# Mutating a minibinder against FliJ

The target was the flagellar protein FliJ from Hyphomicrobiales.

Target sequence: MADKRLKSLERMLAIQSRMRSLAEWRQQAIQRQAAAARDESHALVAALNGDGLINSLFTDVTARRLHRVSVEIAGLNEQAAVQAREVARETGREKRAAKLADQARRGQHRTDQDKALLDIMESQEGKRAASLE

Starting binder: MDEEREEEREELEGIREDLEEGQEQLEEEKAEIAAALARGGGPDPADLAEYWRFVADLARRFKEELRRLR

Predicted complex (target, then binder):
């Protein structure tokens, strides 16, 4: 019984660890999107200032695109803050699961020691009874 | 972007499989414990309460996560 509970708690810890990993993957994906958007913003600024200059008709399109990318960066930063809080929550849940598993592991060890002691006592009782015969 | 979506989908699929397998094993253990308790044996129910509460919460949170992805 206690042996099966410890095994189940360890599986539950593994599943919780995978949920934390999922949250971290999402955080990394948002961070990659933000980095790509910042790279595009930098390229657009360079295009507005540099020799790769397009005629004045395309300057307006480039400036509008830069504004849109800037709005996107702000949204991604907001999403990153939200996701960082989700990662923190999953990390806390993982720590609680680990504590439960550790508590069960310690309880299993105590039970094994008690059983071993009882087996020794029963063996000695058998020897004593045979001796009295 | 498509590659990142594919990786996330694969990770979710793996988590779903692990959770379903774990839940099946857990239901078998719960049934065995219930049968032992009916016969007058088995572990202290107080020792099981925190464990079962955590399992129920984990299962609920996983179902919510799957719903958010749809």
């Amino acid at each position: 019984m206690a042996d099966k509970r410890l095994k189940s708690l360890e599986r539950m810890l593994a599943i919780q660890s995978r949920m934390r990993s999922l949250a971290e993957w999402r955080q990394q994906a948002i961070q990659r999107q933000a980095a790509a958007a910042r790279d595009e913003s930098h390229a657009l600024v360079a295009a507005l200032n540099g020799d790769g200059l397009i005629n004045s008709l395309f300057t307006d399109v480039t400036a509008r695109r830069l504004h849109r990318v800037s709005v996107e960066i702000a949204g991604l930063n907001e999403q990153a803050a939200v996701q960082a809080r989700e990662v923190a929550r999953e990390t806390g849940r993982e720590k609680r699961a680990a504590k439960l598993a550790d508590q069960a592991r310690r309880g299993q060890h105590r039970t094994d020691q008690d059983k071993a002691l009882l087996d020794i006592m029963e063996s000695q009782e058998g020897k004593r009874a045979a001796s009295l015969e | 972007m498509d590659e990142e979506r594919e990786e996330e989908r694969e990770e979710l699929e793996g988590i779903r499989e692990d959770l379903e397998e774990g839940q099946e094993q857990l239901e078998e253990e719960k049934a065995e414990i219930a049968a032992a308790l009916a016969r007058g044996g088995g572990p202290d129910p107080a020792d099981l309460a925190e464990y079962w509460r955590f399992v129920a919460d984990l299962a609920r949170r996983f179902k919510e996560e799957l719903r958010r992805l749809r």

All structures and effects described here come from computational prediction, and none was measured.

## E8D

Binder Glu8, in helix 1, had no assignable contacts because the starting design could not be placed reliably on FliJ. Shortening it to aspartate left the ranking essentially unchanged. The placement remained uncertain, and the start stayed as the working design.

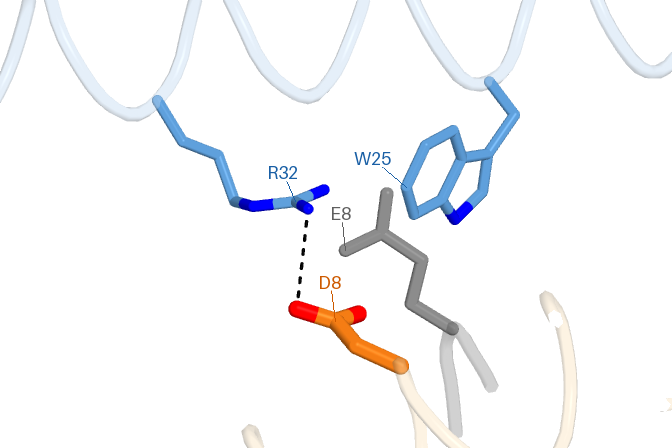
E8D near target Trp25 and Arg32, with the old side chain gray, the new one orange and target residues blue. Here and below, any dashes link polar atoms that lie close in one sampled model; the description keeps to bonds found in a majority of the models.

## L19K + E32L

Binder Leu19 and Glu32, also in helix 1, likewise had no known partners. The mutant ranked lower and was dropped. With still no dependable complex, contacts could not explain why.

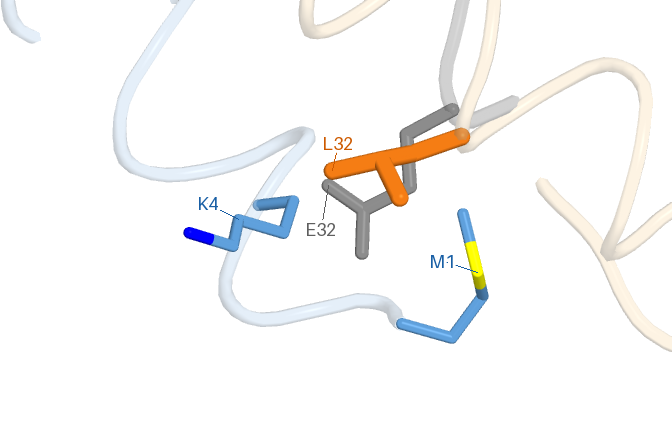
E32L beside target Met1 and Lys4.

## E11F + F62V

Neither Glu11 in the binder's first helix nor Phe62 in its second had defined contacts. This mutant ranked far higher and became the working design. A credible complex emerged, with Phe11 against target Arg18 and Leu22, and Val62 against target Met19. The ring may have supplied a nonpolar anchor while valine let helix 2 fit more closely, but their contributions were not separated.

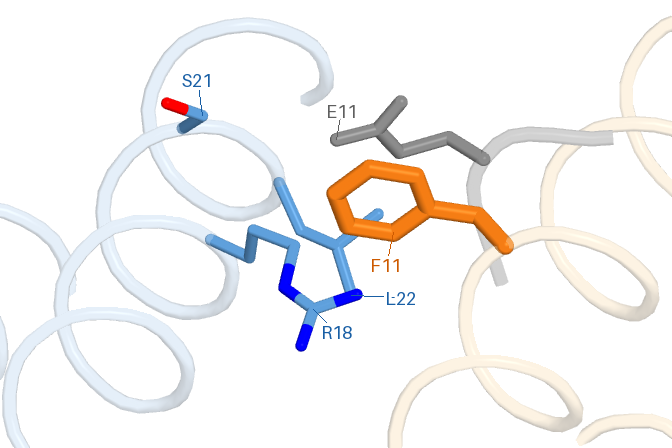
E11F with target Arg18, Ser21 and Leu22.

## E8Y + L19F + Q23M + R61Q

Binder Glu8 lay against target Leu22 and Trp25 and paired with Arg26. Binder Leu19 covered target Met12 and Ile15, and Gln23 grazed Met12. Binder Arg61 hydrogen-bonded to target Gln16, paired with Glu90 and rested on the like-charged Arg93.

The combination was predicted to be harmful and was discarded. Tyr8 and Gln61 traded salt bridges for hydrogen bonds, and although Met23 settled onto target Met12, Phe19 only brushed Ile15. Lost charge pairing and looser packing were both plausible causes.

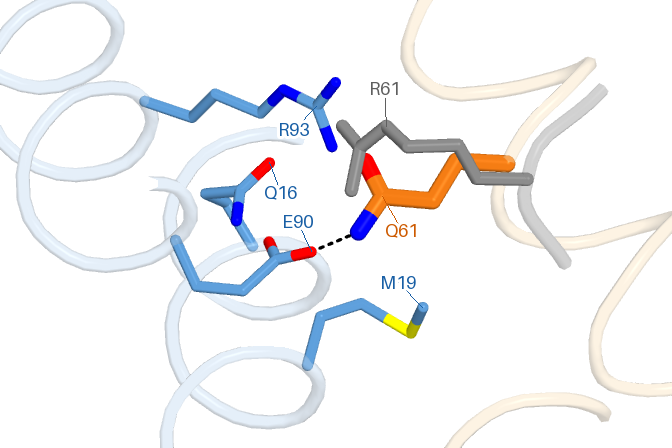
R61Q among target Gln16, Met19, Glu90 and Arg93.

## V55F + R61K

In helix 2, binder Val55 sat on target Met12, while Arg61 spanned target Gln16, Glu90 and Arg93. The pair ranked lower and was not kept. Lys61 formed salt bridges with target Glu86 and Glu90 but lost Gln16. Phe55 stayed on Met12, which binder Leu19 no longer touched, suggesting that the ring disturbed neighboring packing.

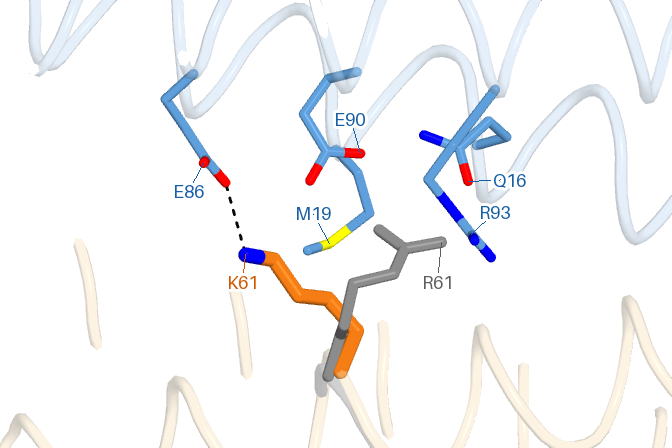
R61K with target Gln16, Met19, Glu86, Glu90 and Arg93.

## Q25T + R61Y

Binder Gln25 only skimmed target Arg11, whereas Arg61 held its polar contacts with target Gln16 and Glu90. Replacing both was predicted to be very harmful, so the working design stood. The complex could no longer be modelled reliably. Removing the better-connected arginine was the likelier cause, though threonine's low helix propensity may have contributed.

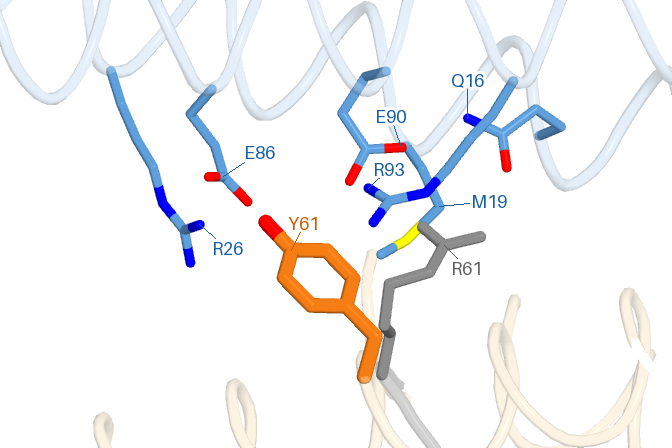
R61Y near target Gln16, Met19, Glu90 and Arg93.

## E4D + E8V + L19Y + F54R

Binder Glu4 and Glu8 both touched target Trp25, with Glu8 also reaching Leu22 and Arg26. Binder Leu19 lay on target Met12 and Ile15, and Phe54 on Gln16, Arg93 and Ala97.

The mutant ranked far lower and was rejected. Asp4 gained a salt bridge to target Arg32, but Val8 lost the one to Arg26 and Tyr19 left Met12. Arg54 ended up beside target Arg96, where repulsion probably added to the cost.

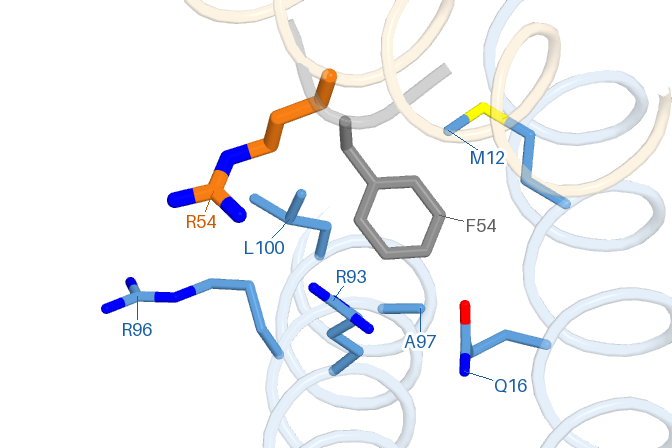
F54R with target Met12, Gln16, Arg93, Arg96 and Ala97.

## F11A + I15F + L19F + F54D

All four binder residues made packing contacts: Phe11 with target Arg18 and Leu22, Ile15 with Arg18, Leu19 with Met12 and Ile15, and Phe54 with Gln16, Arg93 and Ala97. These mutations were predicted to be very harmful and were abandoned. No trustworthy placement survived, presumably because nonpolar surfaces on both helices were reshaped at once.

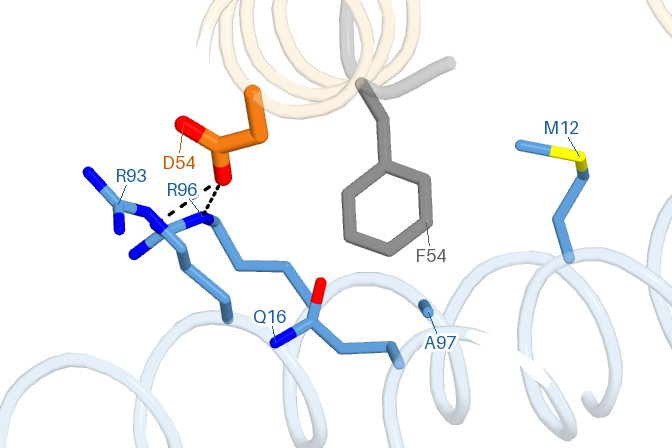
F54D near target Met12, Gln16, Arg93, Arg96 and Ala97.

## Y51F

Binder Tyr51 lay across target Ser8, Leu9 and Met12 and hydrogen-bonded to Ser8. Removing its hydroxyl lowered the ranking, so tyrosine stayed. Phe51 kept the packing but not the hydrogen bond. That bond apparently mattered in this arrangement, even though binder Glu29 took over as Ser8's partner.

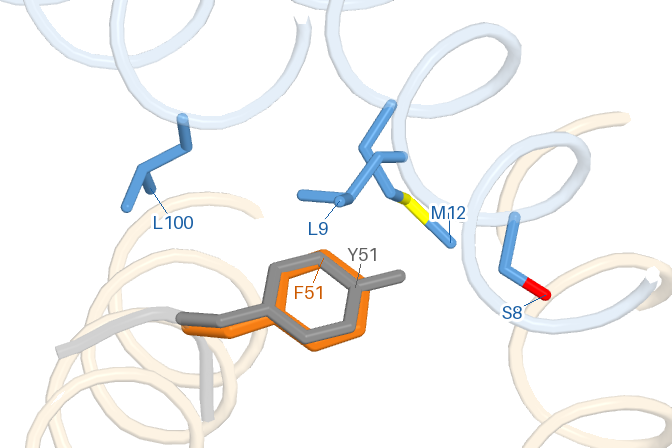
Y51F with target Ser8, Leu9, Met12 and Leu100.

## F11E + L19V + E21V + F54M

Binder Phe11 contacted target Arg18 and Leu22, Leu19 covered Met12 and Ile15, Glu21 paired with Arg11, and Phe54 touched Gln16, Arg93 and Ala97. The set was predicted to be harmful and was not adopted.

Glu11 paired with target Arg18 but gave up Leu22, Val19 lost Met12, and Met54 moved onto Met12, Arg96 and Ala97. Target Arg11 lost its salt bridges to binder positions 18 and 21. The new charge pair seemingly could not offset these losses.

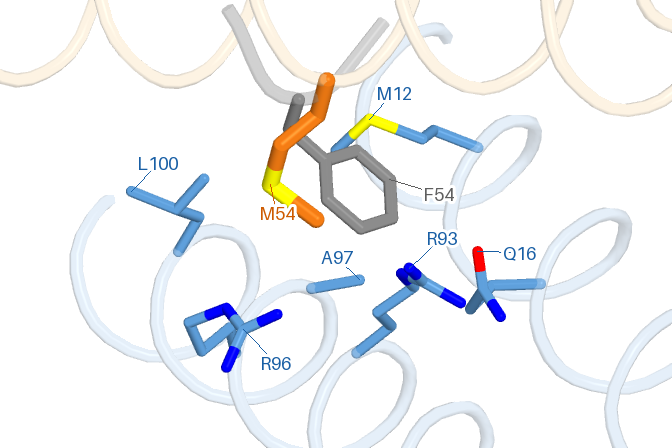
F54M with target Met12, Gln16, Arg93, Arg96 and Ala97.

## E7L + E8I + V55F + R68D

Binder Glu7 grazed target Trp25, Glu8 touched Leu22, Trp25 and Arg26, Val55 sat on Met12, and Arg68 lay near the like-charged Arg26. This mutant ranked far below the working design and was set aside.

Leu7 and Asp68 found no stable partner, so reversing the charge produced no salt bridge, and Ile8 lost the existing one to target Arg26. Phe55 hardly reached Met12, and binder Leu19 again lost that residue, consistent with a poor fit for the ring.

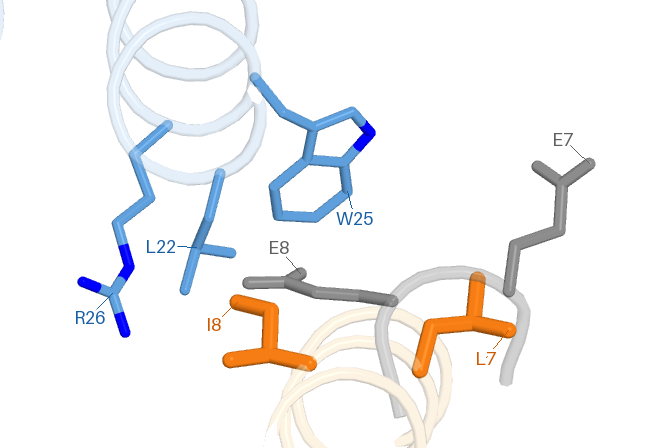
E8I and E7L beside target Leu22, Trp25 and Arg26.

## P43A

Pro43, in the loop between the binder's helices, rested on target Arg5. Alanine was predicted to be helpful and entered the working design. It made no lasting target contact, but the binder shifted. Glu8 moved from target Leu22 and Arg26 to pair with Arg32, and Phe11 left Arg18 for Ser21 and Trp25. A less constrained loop may have let the helices seat better.

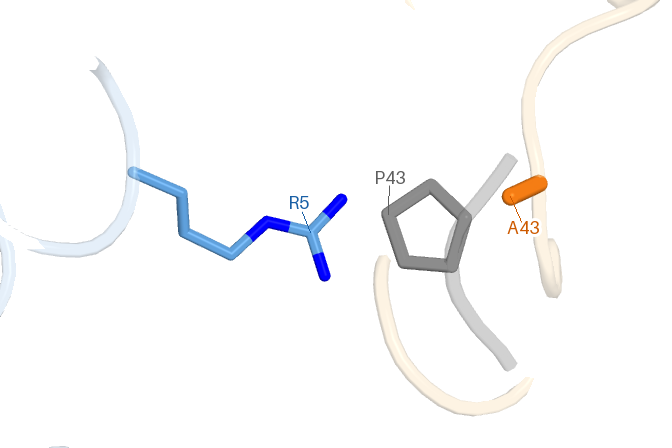
P43A with target Arg5.

## E8W + G14Q

Binder Glu8 now paired with target Arg32, and Gly14 was only just in reach of Arg18. The mutations were predicted to be harmless but brought no gain, and were not retained. Trp8 lay against target Trp25 and Arg32, perhaps making up in packing for the lost salt bridge. Gln14 remained peripheral.

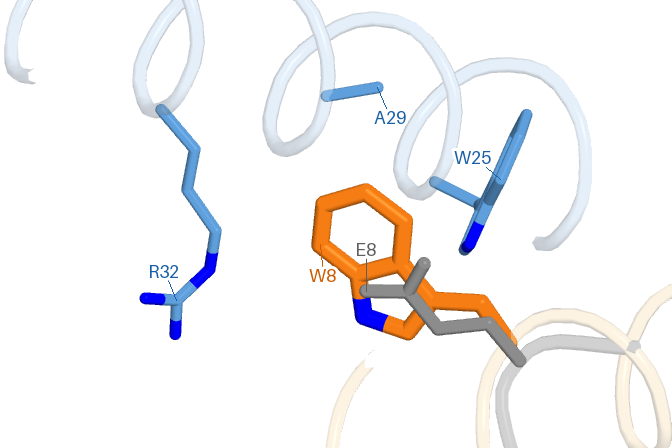
E8W with target Trp25, Ala29 and Arg32.

## F11L + F54V

Binder Phe11 sat on target Ser21 and Trp25, and Phe54 on Ala97. The mutant ranked about level, leaving the working design unchanged. Leu11 just brushed target Trp25, while Val54 turned to Met12. New contacts, including a salt bridge from binder Asp47 to target Arg5, may have balanced the reduced packing. Neither ring appeared indispensable in this pose.

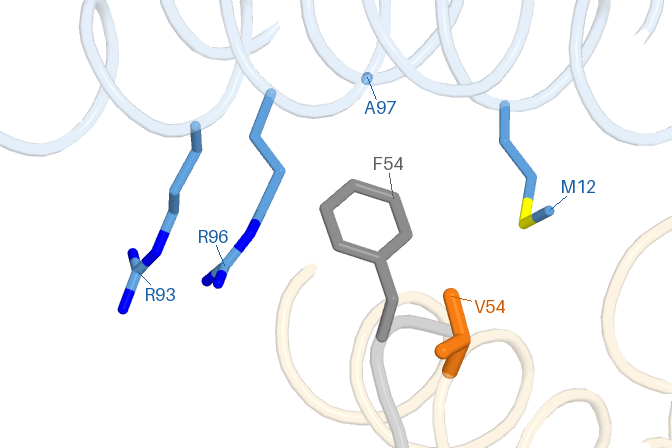
F54V with target Met12, Arg93, Arg96 and Ala97.

## L69I

Binder Leu69, at the end of helix 2, lay against target Leu22. Isoleucine made no appreciable difference to the ranking, and leucine was kept. Ile69 touched target Leu22 and Arg26 only lightly, suggesting that this edge tolerated looser packing.

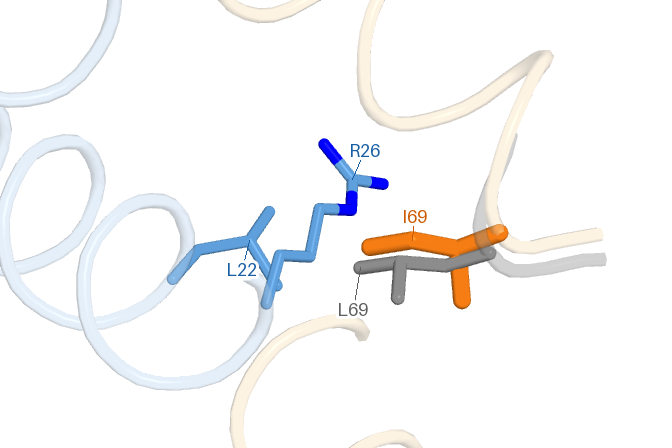
L69I beside target Leu22 and Arg26.

## E8D + E29D + Y51F + F54L

Binder Glu8 paired with target Arg32, Glu29 hydrogen-bonded to Ser8, Tyr51 touched Leu9, and Phe54 touched Ala97. Together these mutations ranked higher and were carried forward.

Asp8 kept target Arg32 and added packing and a hydrogen bond with Trp25. Asp29 kept Ser8 and gained a salt bridge to Arg11. Phe51 spread over target Arg5, Ser8 and Leu9, while Leu54 only skimmed Met12 and Leu100. The shorter acids plausibly fitted better, though no mutation was isolated here. Tyr51 had already lost its Ser8 hydrogen bond in the shifted pose, so removing the hydroxyl probably cost less than before.

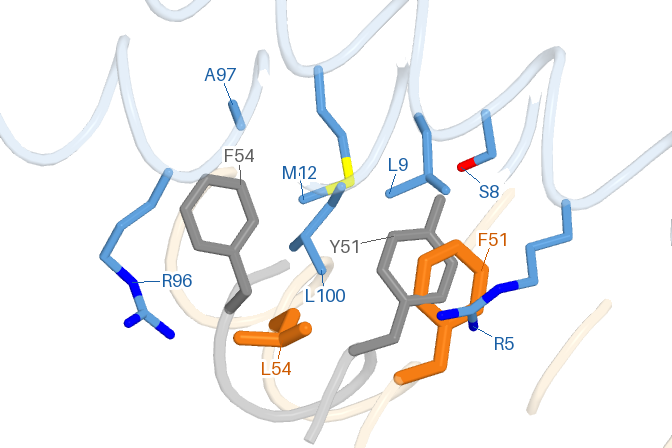
Y51F and F54L with target Arg5, Ser8, Leu9, Met12 and Leu100.

## What FliJ asked of a binder

The best design carried E8D + E11F + E29D + P43A + Y51F + F54L + F62V and ranked far above the start, with a confidently predicted interface.

Final binder: MDEEREEDREFLEGIREDLEEGQEQLEEDKAEIAAALARGGGADPADLAEFWRLVADLARRVKEELRRLR

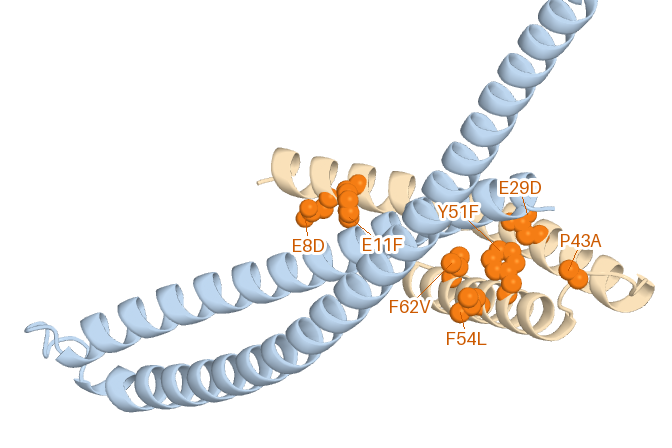
The final complex, with FliJ pale blue, the binder pale orange and mutated side chains as orange spheres.

The predictions favored nonpolar side chains along the target helix running from Leu9 to Trp25. Binder Phe11, Leu12, Ile15 and Leu69 covered the patch around target Leu22 and Trp25, while Leu26, Phe51, Val55 and Leu58 covered Leu9, Met12 and Ile15. Binder position 54 accepted smaller aliphatic residues, and the loop did better with alanine than proline at 43.

Around this core, the models favored acids facing target arginines: binder Glu4 and Asp8 at Arg32, Asp29 at Arg11 and Glu65 at Arg26. Binder Arg61 hydrogen-bonded to target Gln16, and Arg68 paired with Glu86.

The predictions argued against replacing binder Leu19 or Arg61, putting phenylalanine at 55, or placing a charge at 54, although each was tested only alongside other mutations. They also favored keeping the hydroxyl at binder position 51 while it bonded to target Ser8, a reminder that a mutation's effect can depend on the pose.